# An antibody Fv against the At3g58400 MATH domain

The starting design is an antibody Fv set against strands and loops of the MATH domain from the Arabidopsis thaliana protein At3g58400. All structures and binding effects here are model predictions, and experiments might show otherwise.

Target: RSRSQNLITEMILLLRVSLHPFVVDGCKWCLTAYPKGYNFIGYLSLYLEVADNGSLPFGWRRHARYTLTLVNQNSKKSFQPNEVQEWFDDSIKWGCPSMFPLNEIHAKDSGFLVNGELKIVAEI

Starting design: VH: QVQLVQSGAEVKKPGASVKVSCKAFGYTFTYYVMHWVRQAPGQGLEWVGWIFPIDGGTNYAQKFQGRVTMTRDTSISTAYMELSRLRSDDTAVYYCARISFTNGPLDIWGQGTMVTVSS VL: DIQMTQSPSSVSASVGDRVTIACRASESVDKYLNWYQQRPGKAPQLLIYAAKRLQSGVPSRFSGSGSGTDFTLTINSLQPEDFATYYCQQGYTGSVTFGGGTKLEIK

Predicted starting complex, target first:
């Protein structure tokens, strides 16, 4: 199983953040974060997608078993939902619309937000 | 085995309140938003709202604002929906349903709780 | 809120028939459209998610298509267990909305 680690260095105030693409098993992947939520007000939303999918052959698809982790940067417990298996195609995003409550991220000494940054790990 | 088990049927008079429970088995209760959906006899599905058990955050359908309260007890993996000032048109089966981790289908449903409001 | 309109509201059909059910959203929901089957006296069960993806255990005679605002559920070669009510539901927003349902009855 291949592993990739991404850091969000953007301010939590942004509506949408596309992280730097990464390659796993010859496939280019991208995480998109919504630090204010996409459609769940007050929650961090995270989505995974195949990067540059518009340049892929018609009818393309990729299967992945993946996990998304919101890392606790102060040695407290990180948040990692159960592993997901899914087929990616047609530029569809898969992820967690209600990944984690923003009020818990911003809580004093929570350990998730350090120096204005969140750490997110995708394992594929 | 992943499942949601709800409390038993309730009969109430107009003006009363009802509290329905939904106990989760076989998965990490705090990681998934829990929805409540009702269905009046012979009618379609109507969304009531959701609760995220990790922090207790809620979002209620506008129709139910001010009358519904959703809570949870994480120590027993149980969500609750309380509906107050009951009317006869609140007679319905009330379902809890877990959101799927991937983009929002309701993949696990409780068996339903019949709430009958009659004078 | 995004309104979901299903048609028809009911359909009578025979075992072996092909049935198509339509669902229309008042604004784009991209591909985040789910279908549920509800047999009489039972809770709804997830049938299709993301417009066209079959939930585990769902027979291949079921298929979904569409994106944006217009979606269809097709059942090929109806079986006796398929006589149920079908609901579409948008998964694009956190304020869930369902279609009015389509009751599929034996002719």
């Amino acid at each position: 199983r291949s592993r990739s680690q991404n850091l969000i260095t953007e301010m939590i105030l942004l509506l949408r953040v596309s992280l730097h693409p990464f390659v796993v098993d010859g496939c280019k992947w991208c995480l998109t974060a919504y630090p204010k939520g996409y459609n769940f007000i007050g929650y961090l939303s995270l989505y995974l997608e195949v990067a540059d999918n518009g340049s892929l052959p018609f009818g393309w698809r990729r299967h992945a078993r993946y996990t998304l982790t919101l890392v606790n940067q102060n040695s407290k417990k990180s948040f990692q939902p159960n592993e997901v298996q899914e087929w990616f195609d047609d530029s569809i995003k898969w992820g967690c619309p209600s990944m984690f409550p923003l009020n818990e991220i911003h809580a004093k000494d929570s350990g998730f937000l350090v120096n204005g940054e969140l750490k997110i790990v995708a394992e594929i | 085995q992943v499942q949601l088990v709800q409390s038993g049927a309730e009969v109430k008079k107009p003006g009363a309140s009802v509290k329905v429970s939904c106990k989760a088995f076989g998965y990490t209760f705090t990681y998934y938003v829990m929805h409540w959906v009702r269905q009046a006899p012979g009618q379609g599905l109507e969304w009531v709202g959701w609760i995220f058990p990790i922090d207790g955050g809620t979002n209620y359908a506008q129709k139910f604002q001010g009358r519904v309260t959703m809570t949870r007890d994480t120590s027993i993996s149980t969500a609750y929906m309380e509906l107050s000032r009951l009317r006869s048109d609140d007679t319905a089966v009330y379902y809890c349903a877990r959101i799927s981790f991937t983009n929002g289908p309701l993949d696990i449903w409780g068996q339903g709780t019949m709430v009958t409001v009659s004078s | 809120d995004i309104q979901m309109t299903q048609s028809p509201s009911s359909v009578s059909a025979s075992v072996g028939d092909r049935v198509t059910i339509a669902c229309r959203a008042s604004e784009s929901v991209d591909k985040y459209l789910n279908w549920y089957q509800q047999r009489p006296g039972k809770a709804p069960q997830l049938l299709i998610y993301a417009a066209k993806r079959l939930q585990s255990g769902v027979p291949s005679r079921f298929s979904g298509s569409g994106s944006g605002t217009d979606f269809t559920l097709t059942i090929n070669s109806l079986q006796p267990e398929d006589f149920a009510t079908y609901y579409c539901q948008q998964g694009y927003t956190g304020s869930v909305t369902f279609g009015g349902g389509t009751k599929l009855e034996i002719k």

HC and LC mark the binder's heavy and light chains, each numbered sequentially. HC CDR1 and CDR2 lay mostly hydrophobic side chains against target Phe40, Tyr43, Phe79 and Pro101, while HC CDR3 sits by target Trp94. LC Lys52 and Arg53 form salt bridges with the acidic patch of target Glu86 and Asp89.

## 1. HC Tyr31

With threonine in place of HC Tyr31, predicted binding is weaker than for the start. The tyrosine lies against target Phe79, Gln80 and Pro81, a loop that threonine is probably too short to cover, though its own placement is uncertain.

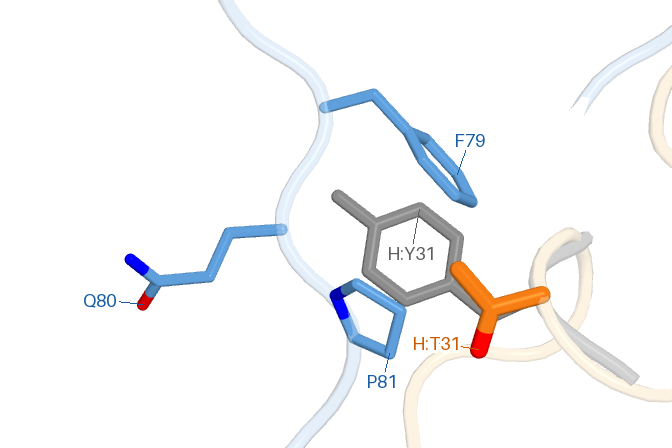
Threonine (new, orange) in place of HC Tyr31 (old, gray), with target Phe79, Gln80 and Pro81 (blue). Each close-up shows one of several predicted models, with close polar atoms joined by dashes; the description keeps to bonds found in a majority of the models.

## 2. HC Asn103 and LC Tyr32

This variant puts glycine in place of HC Asn103 and tryptophan in place of LC Tyr32, and it ranks lower. The asparagine hydrogen-bonds to the backbone of target Lys93 and Gly95 and rests on Trp94; the tyrosine only grazes Lys93. Neither replacement is placed reliably. Losing the amide is a plausible cause, but the tryptophan may contribute.

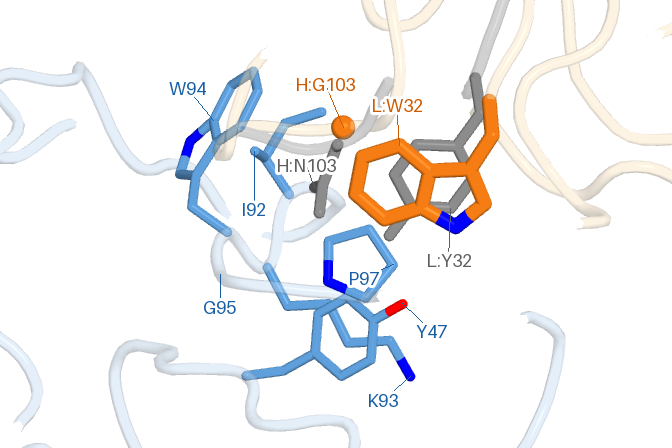
Glycine at HC 103 and tryptophan at LC 32, with target Lys93, Trp94 and Gly95.

## 3. HC Gly57

Methionine in place of HC Gly57 makes the modelled interaction much weaker. Glycine just brushes target Tyr43, and methionine's position is unresolved. The site may lack room for a side chain, or need a backbone shape that glycine adopts most easily.

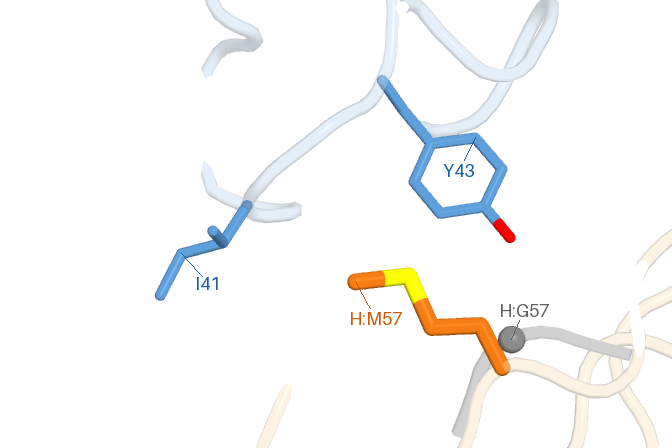
Methionine at HC 57, with target Ile41 and Tyr43.

## 4. HC Phe52 and Asn103

Asparagine in place of HC Phe52, with glycine in place of HC Asn103, is far inferior by the score. The new contacts are uncertain, but the swaps remove both a ring lying against target Tyr43 and Pro101 and an amide bonded to the target backbone. Their costs cannot be separated.

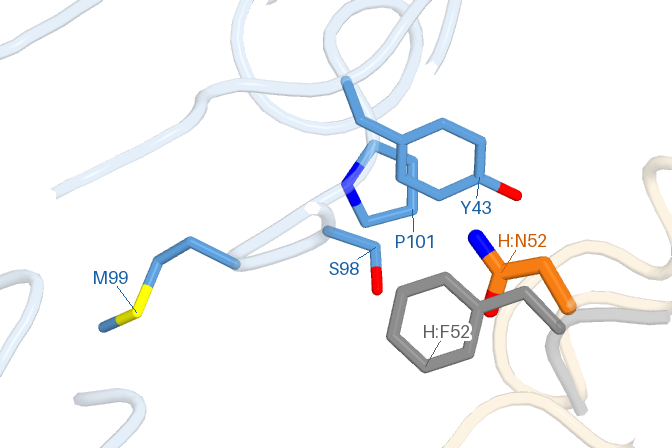
Asparagine at HC 52, overlaid on the earlier pose, with target Tyr43 and Pro101.

## 5. HC Gly57 and Thr102

A variant with isoleucine in place of HC Gly57 and valine in place of HC Thr102 is expected to be a much weaker binder. No dependable geometry emerges. Valine resembles in shape the threonine that touches target Val84 and Trp94, so variant 3 makes the lost glycine the likelier cause.

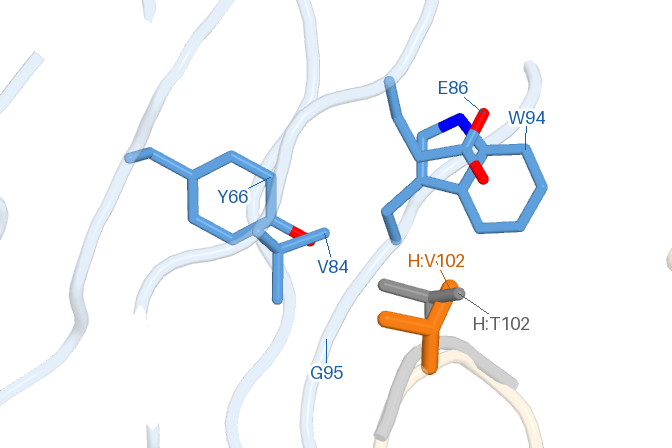
Valine at HC 102, with target Tyr66, Val84 and Trp94.

## 6. HC Phe101

Isoleucine in place of HC Phe101 ranks lower. The phenylalanine nestles against target Pro81, Val84 and Cys96, whereas isoleucine cannot be located with confidence. Both are hydrophobic, which suggests that the ring's reach or flatness matters.

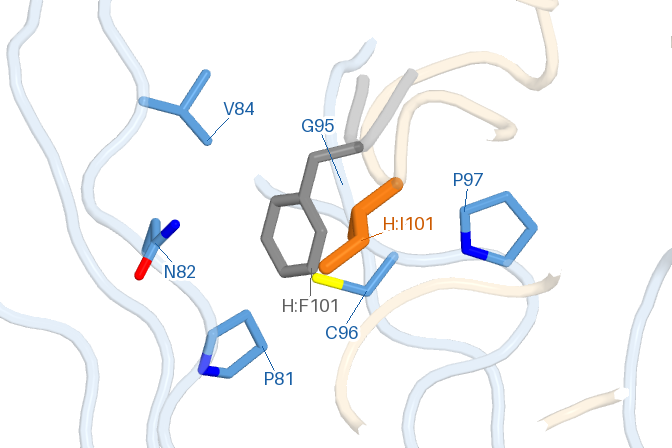
Isoleucine at HC 101, with target Pro81, Val84 and Cys96.

## 7. HC Phe101 and LC Tyr92

With leucine in place of HC Phe101 and aspartate in place of LC Tyr92, predicted binding is much weaker. The ring at HC 101 is lost again, and a charge appears where the LC backbone hydrogen-bonds to target Asn39. Either could hurt, and the model leaves both placements unsettled.

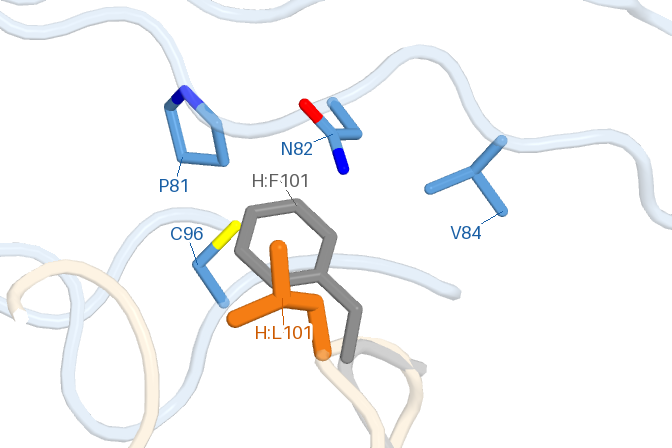
Leucine at HC 101, with target Pro81, Val84 and Cys96.

## 8. LC Tyr92

Glycine in place of LC Tyr92 ranks about the same, so the start remains the current lead. The backbone hydrogen bond to target Asn39 gives way to a faint touch on Phe40. Meanwhile, HC Asp55 gains contact with target Tyr43, and HC Phe52 loses target Pro101. The LC tyrosine appears dispensable in this setting.

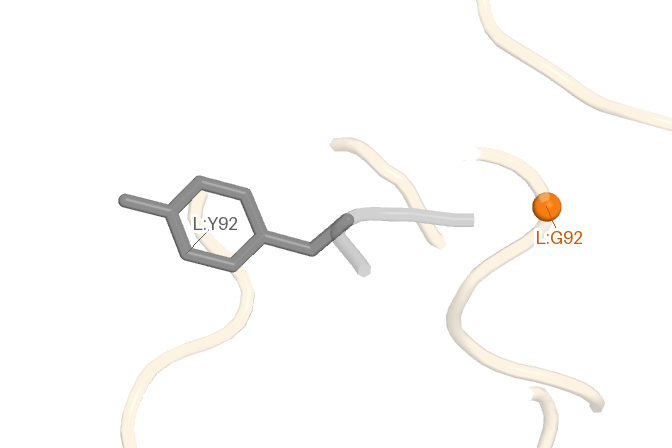
Glycine at LC 92, with the old binder overlaid on the new pose.

## 9. HC Tyr31 and Gly57

Serine goes in place of HC Tyr31 and glutamate in place of HC Gly57, and the modelled interaction gets far weaker. The new arrangement is unclear, but the result fits variants 1 and 3: the ring over target Phe79 is gone, and a side chain is added near target Tyr43.

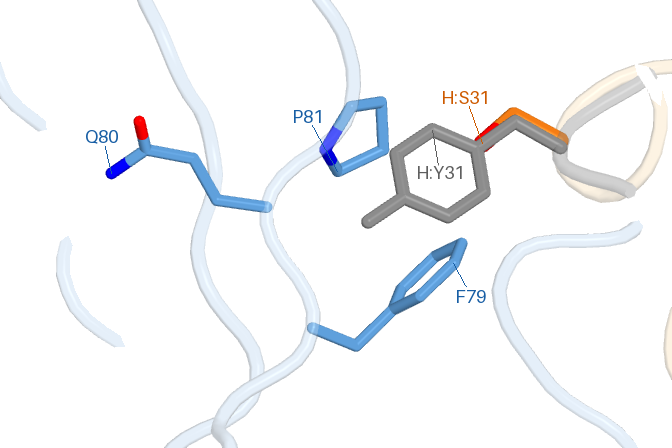
Serine at HC 31, overlaid on the earlier pose, with target Phe79, Gln80 and Pro81.

## 10. HC Trp50 and LC Tyr92

Pairing tyrosine in place of HC Trp50 with threonine in place of LC Tyr92 is inferior by the score. Tryptophan spans target Phe40 and Tyr43, which a smaller ring may cover less well. Neither new residue has a trustworthy position, and a disturbed bond to target Asn39 could also matter.

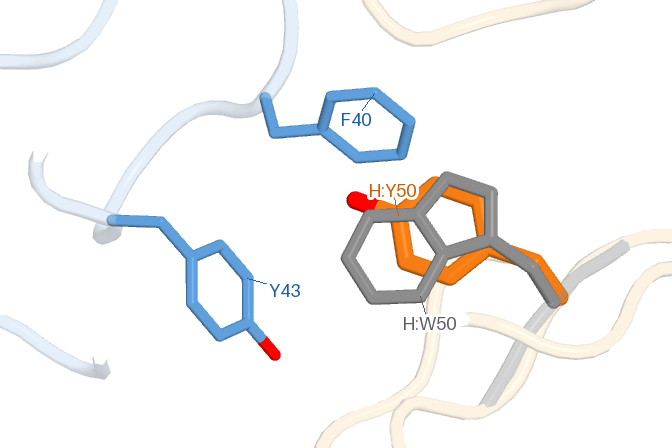
Tyrosine at HC 50, with target Phe40 and Tyr43.

## 11. HC Thr102

With asparagine in place of HC Thr102, predicted binding is stronger, and this variant becomes the current lead. Asparagine keeps the packing against target Val84 and Trp94 and adds a hydrogen bond to target Tyr66. Its amide probably reaches a partner that threonine's shorter side chain cannot.

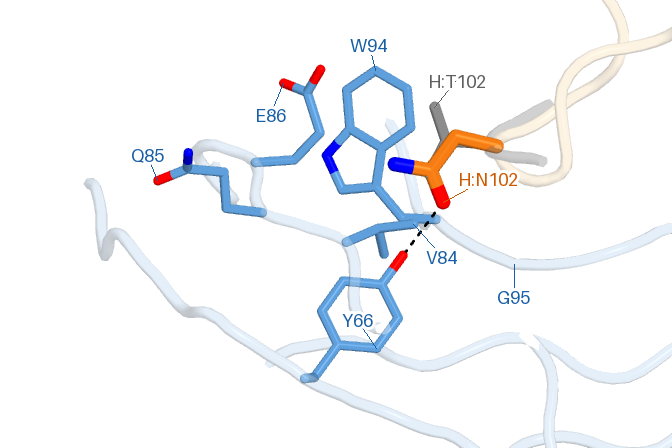
Asparagine at HC 102, with target Tyr66, Val84 and Trp94.

## 12. LC Asp30 and Lys31

Glutamate in place of LC Asp30, together with tyrosine in place of LC Lys31, ranks higher than the current lead, and both are carried forward. Aspartate has no consistent contact, while the longer glutamate hydrogen-bonds to target Tyr38. Tyrosine keeps lysine's contact with target Ser91 and extends onto Ile92. Either swap, or both, may account for the gain.

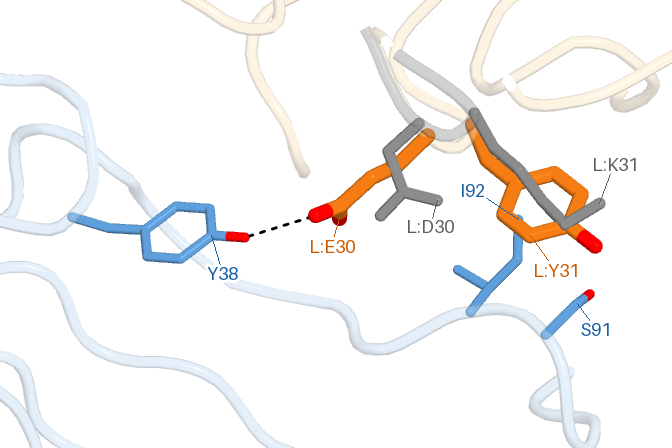
Glutamate at LC 30 and tyrosine at LC 31, with target Tyr38, Ser91 and Ile92.

## 13. HC Val33 and LC Gly94

Given isoleucine in place of HC Val33 and serine in place of LC Gly94, the design is expected to be a stronger binder and becomes the current lead. Beforehand, the valine only skims target Phe40 and Ser98, and the glycine shares a backbone hydrogen bond with target Asn39. Both larger residues now press against Phe40, suggesting a snugger fit around that ring, though neither swap is tested alone.

Elsewhere, HC Tyr32 gains a hydrogen bond to the backbone of target Asn82, LC Tyr32 meets target Tyr38, and LC Tyr92 loses its backbone bond to target Asn39.

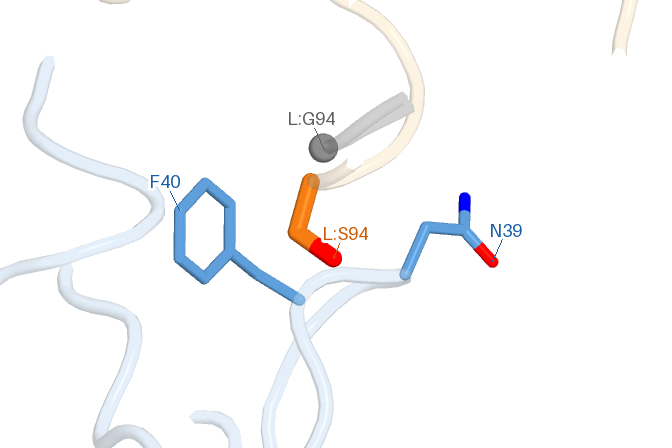
Serine at LC 94, with target Asn39 and Phe40.

## 14. HC Asn103 and LC Tyr92

Glycine in place of both HC Asn103 and LC Tyr92 ranks far lower, and the current lead stands. At HC 103, hydrogen bonds to target Lys93 and Gly95 and packing on Trp94 dwindle to glancing contact with Gly95 and Pro97. The tyrosine, which by now rests on target Asn39 and hydrogen-bonds to it, gives way to a glycine that scarcely reaches it.

LC Tyr32 also loses a hydrogen bond to target Tyr47, while LC Tyr31 and Arg53 gain contacts with target Ser91 and Trp87, respectively. Variant 8 points to the lost asparagine as the main cost, although LC Tyr92 has different contacts there.

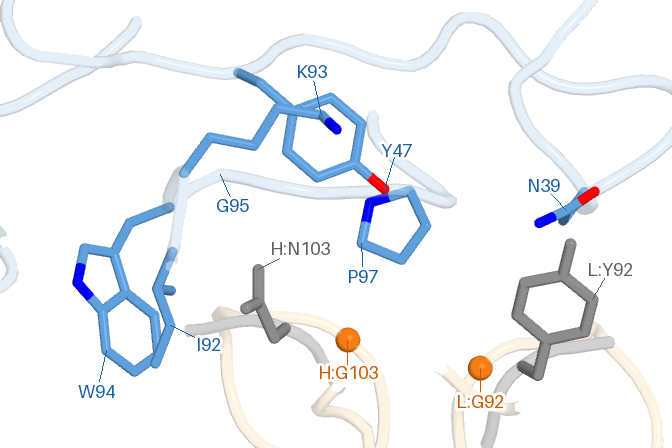
Glycines at HC 103 and LC 92, with target Asn39, Lys93, Trp94 and Gly95.

## The resulting design

Variant 13 is the best overall and ranks far higher than the start. It carries HC Ile33 and Asn102 with LC Glu30, Tyr31 and Ser94, and its interface is predicted with moderate confidence.

Final design: VH: QVQLVQSGAEVKKPGASVKVSCKAFGYTFTYYIMHWVRQAPGQGLEWVGWIFPIDGGTNYAQKFQGRVTMTRDTSISTAYMELSRLRSDDTAVYYCARISFNNGPLDIWGQGTMVTVSS VL: DIQMTQSPSSVSASVGDRVTIACRASESVEYYLNWYQQRPGKAPQLLIYAAKRLQSGVPSRFSGSGSGTDFTLTINSLQPEDFATYYCQQGYTSSVTFGGGTKLEIK

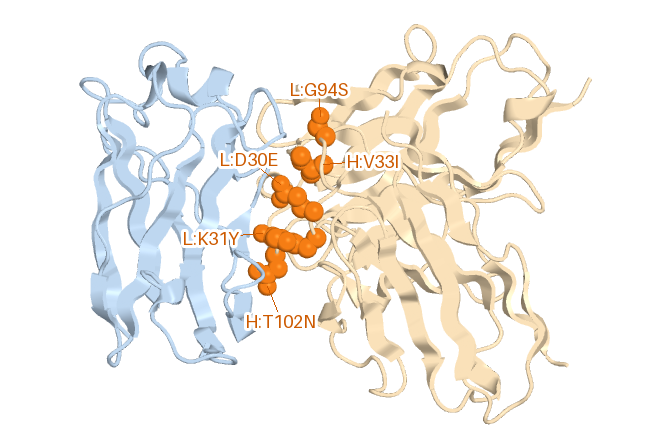
The final complex, with the target pale blue, the binder pale orange and side chains that differ from the start as orange spheres.

## What this target wants

The predictions favor aromatic side chains over the target's rings and prolines: tyrosine at HC 31, phenylalanine at HC 101 and, on evidence from paired swaps, tryptophan at HC 50 and phenylalanine at HC 52. Beside target Trp94 they favor asparagines at HC 102 and 103, bonding to target Tyr66 and the target backbone.

Around this core, they prefer LC Glu30 with Tyr31 near target Tyr38 and Ile92, and HC Ile33 with LC Ser94 against target Phe40. Positive charges at LC 52 and 53 complement the acidic patch, though no variant tests them. The changes to avoid, by these predictions, are adding bulk at HC Gly57, trading the contacting HC rings for smaller side chains, and stripping the amide from HC Asn103.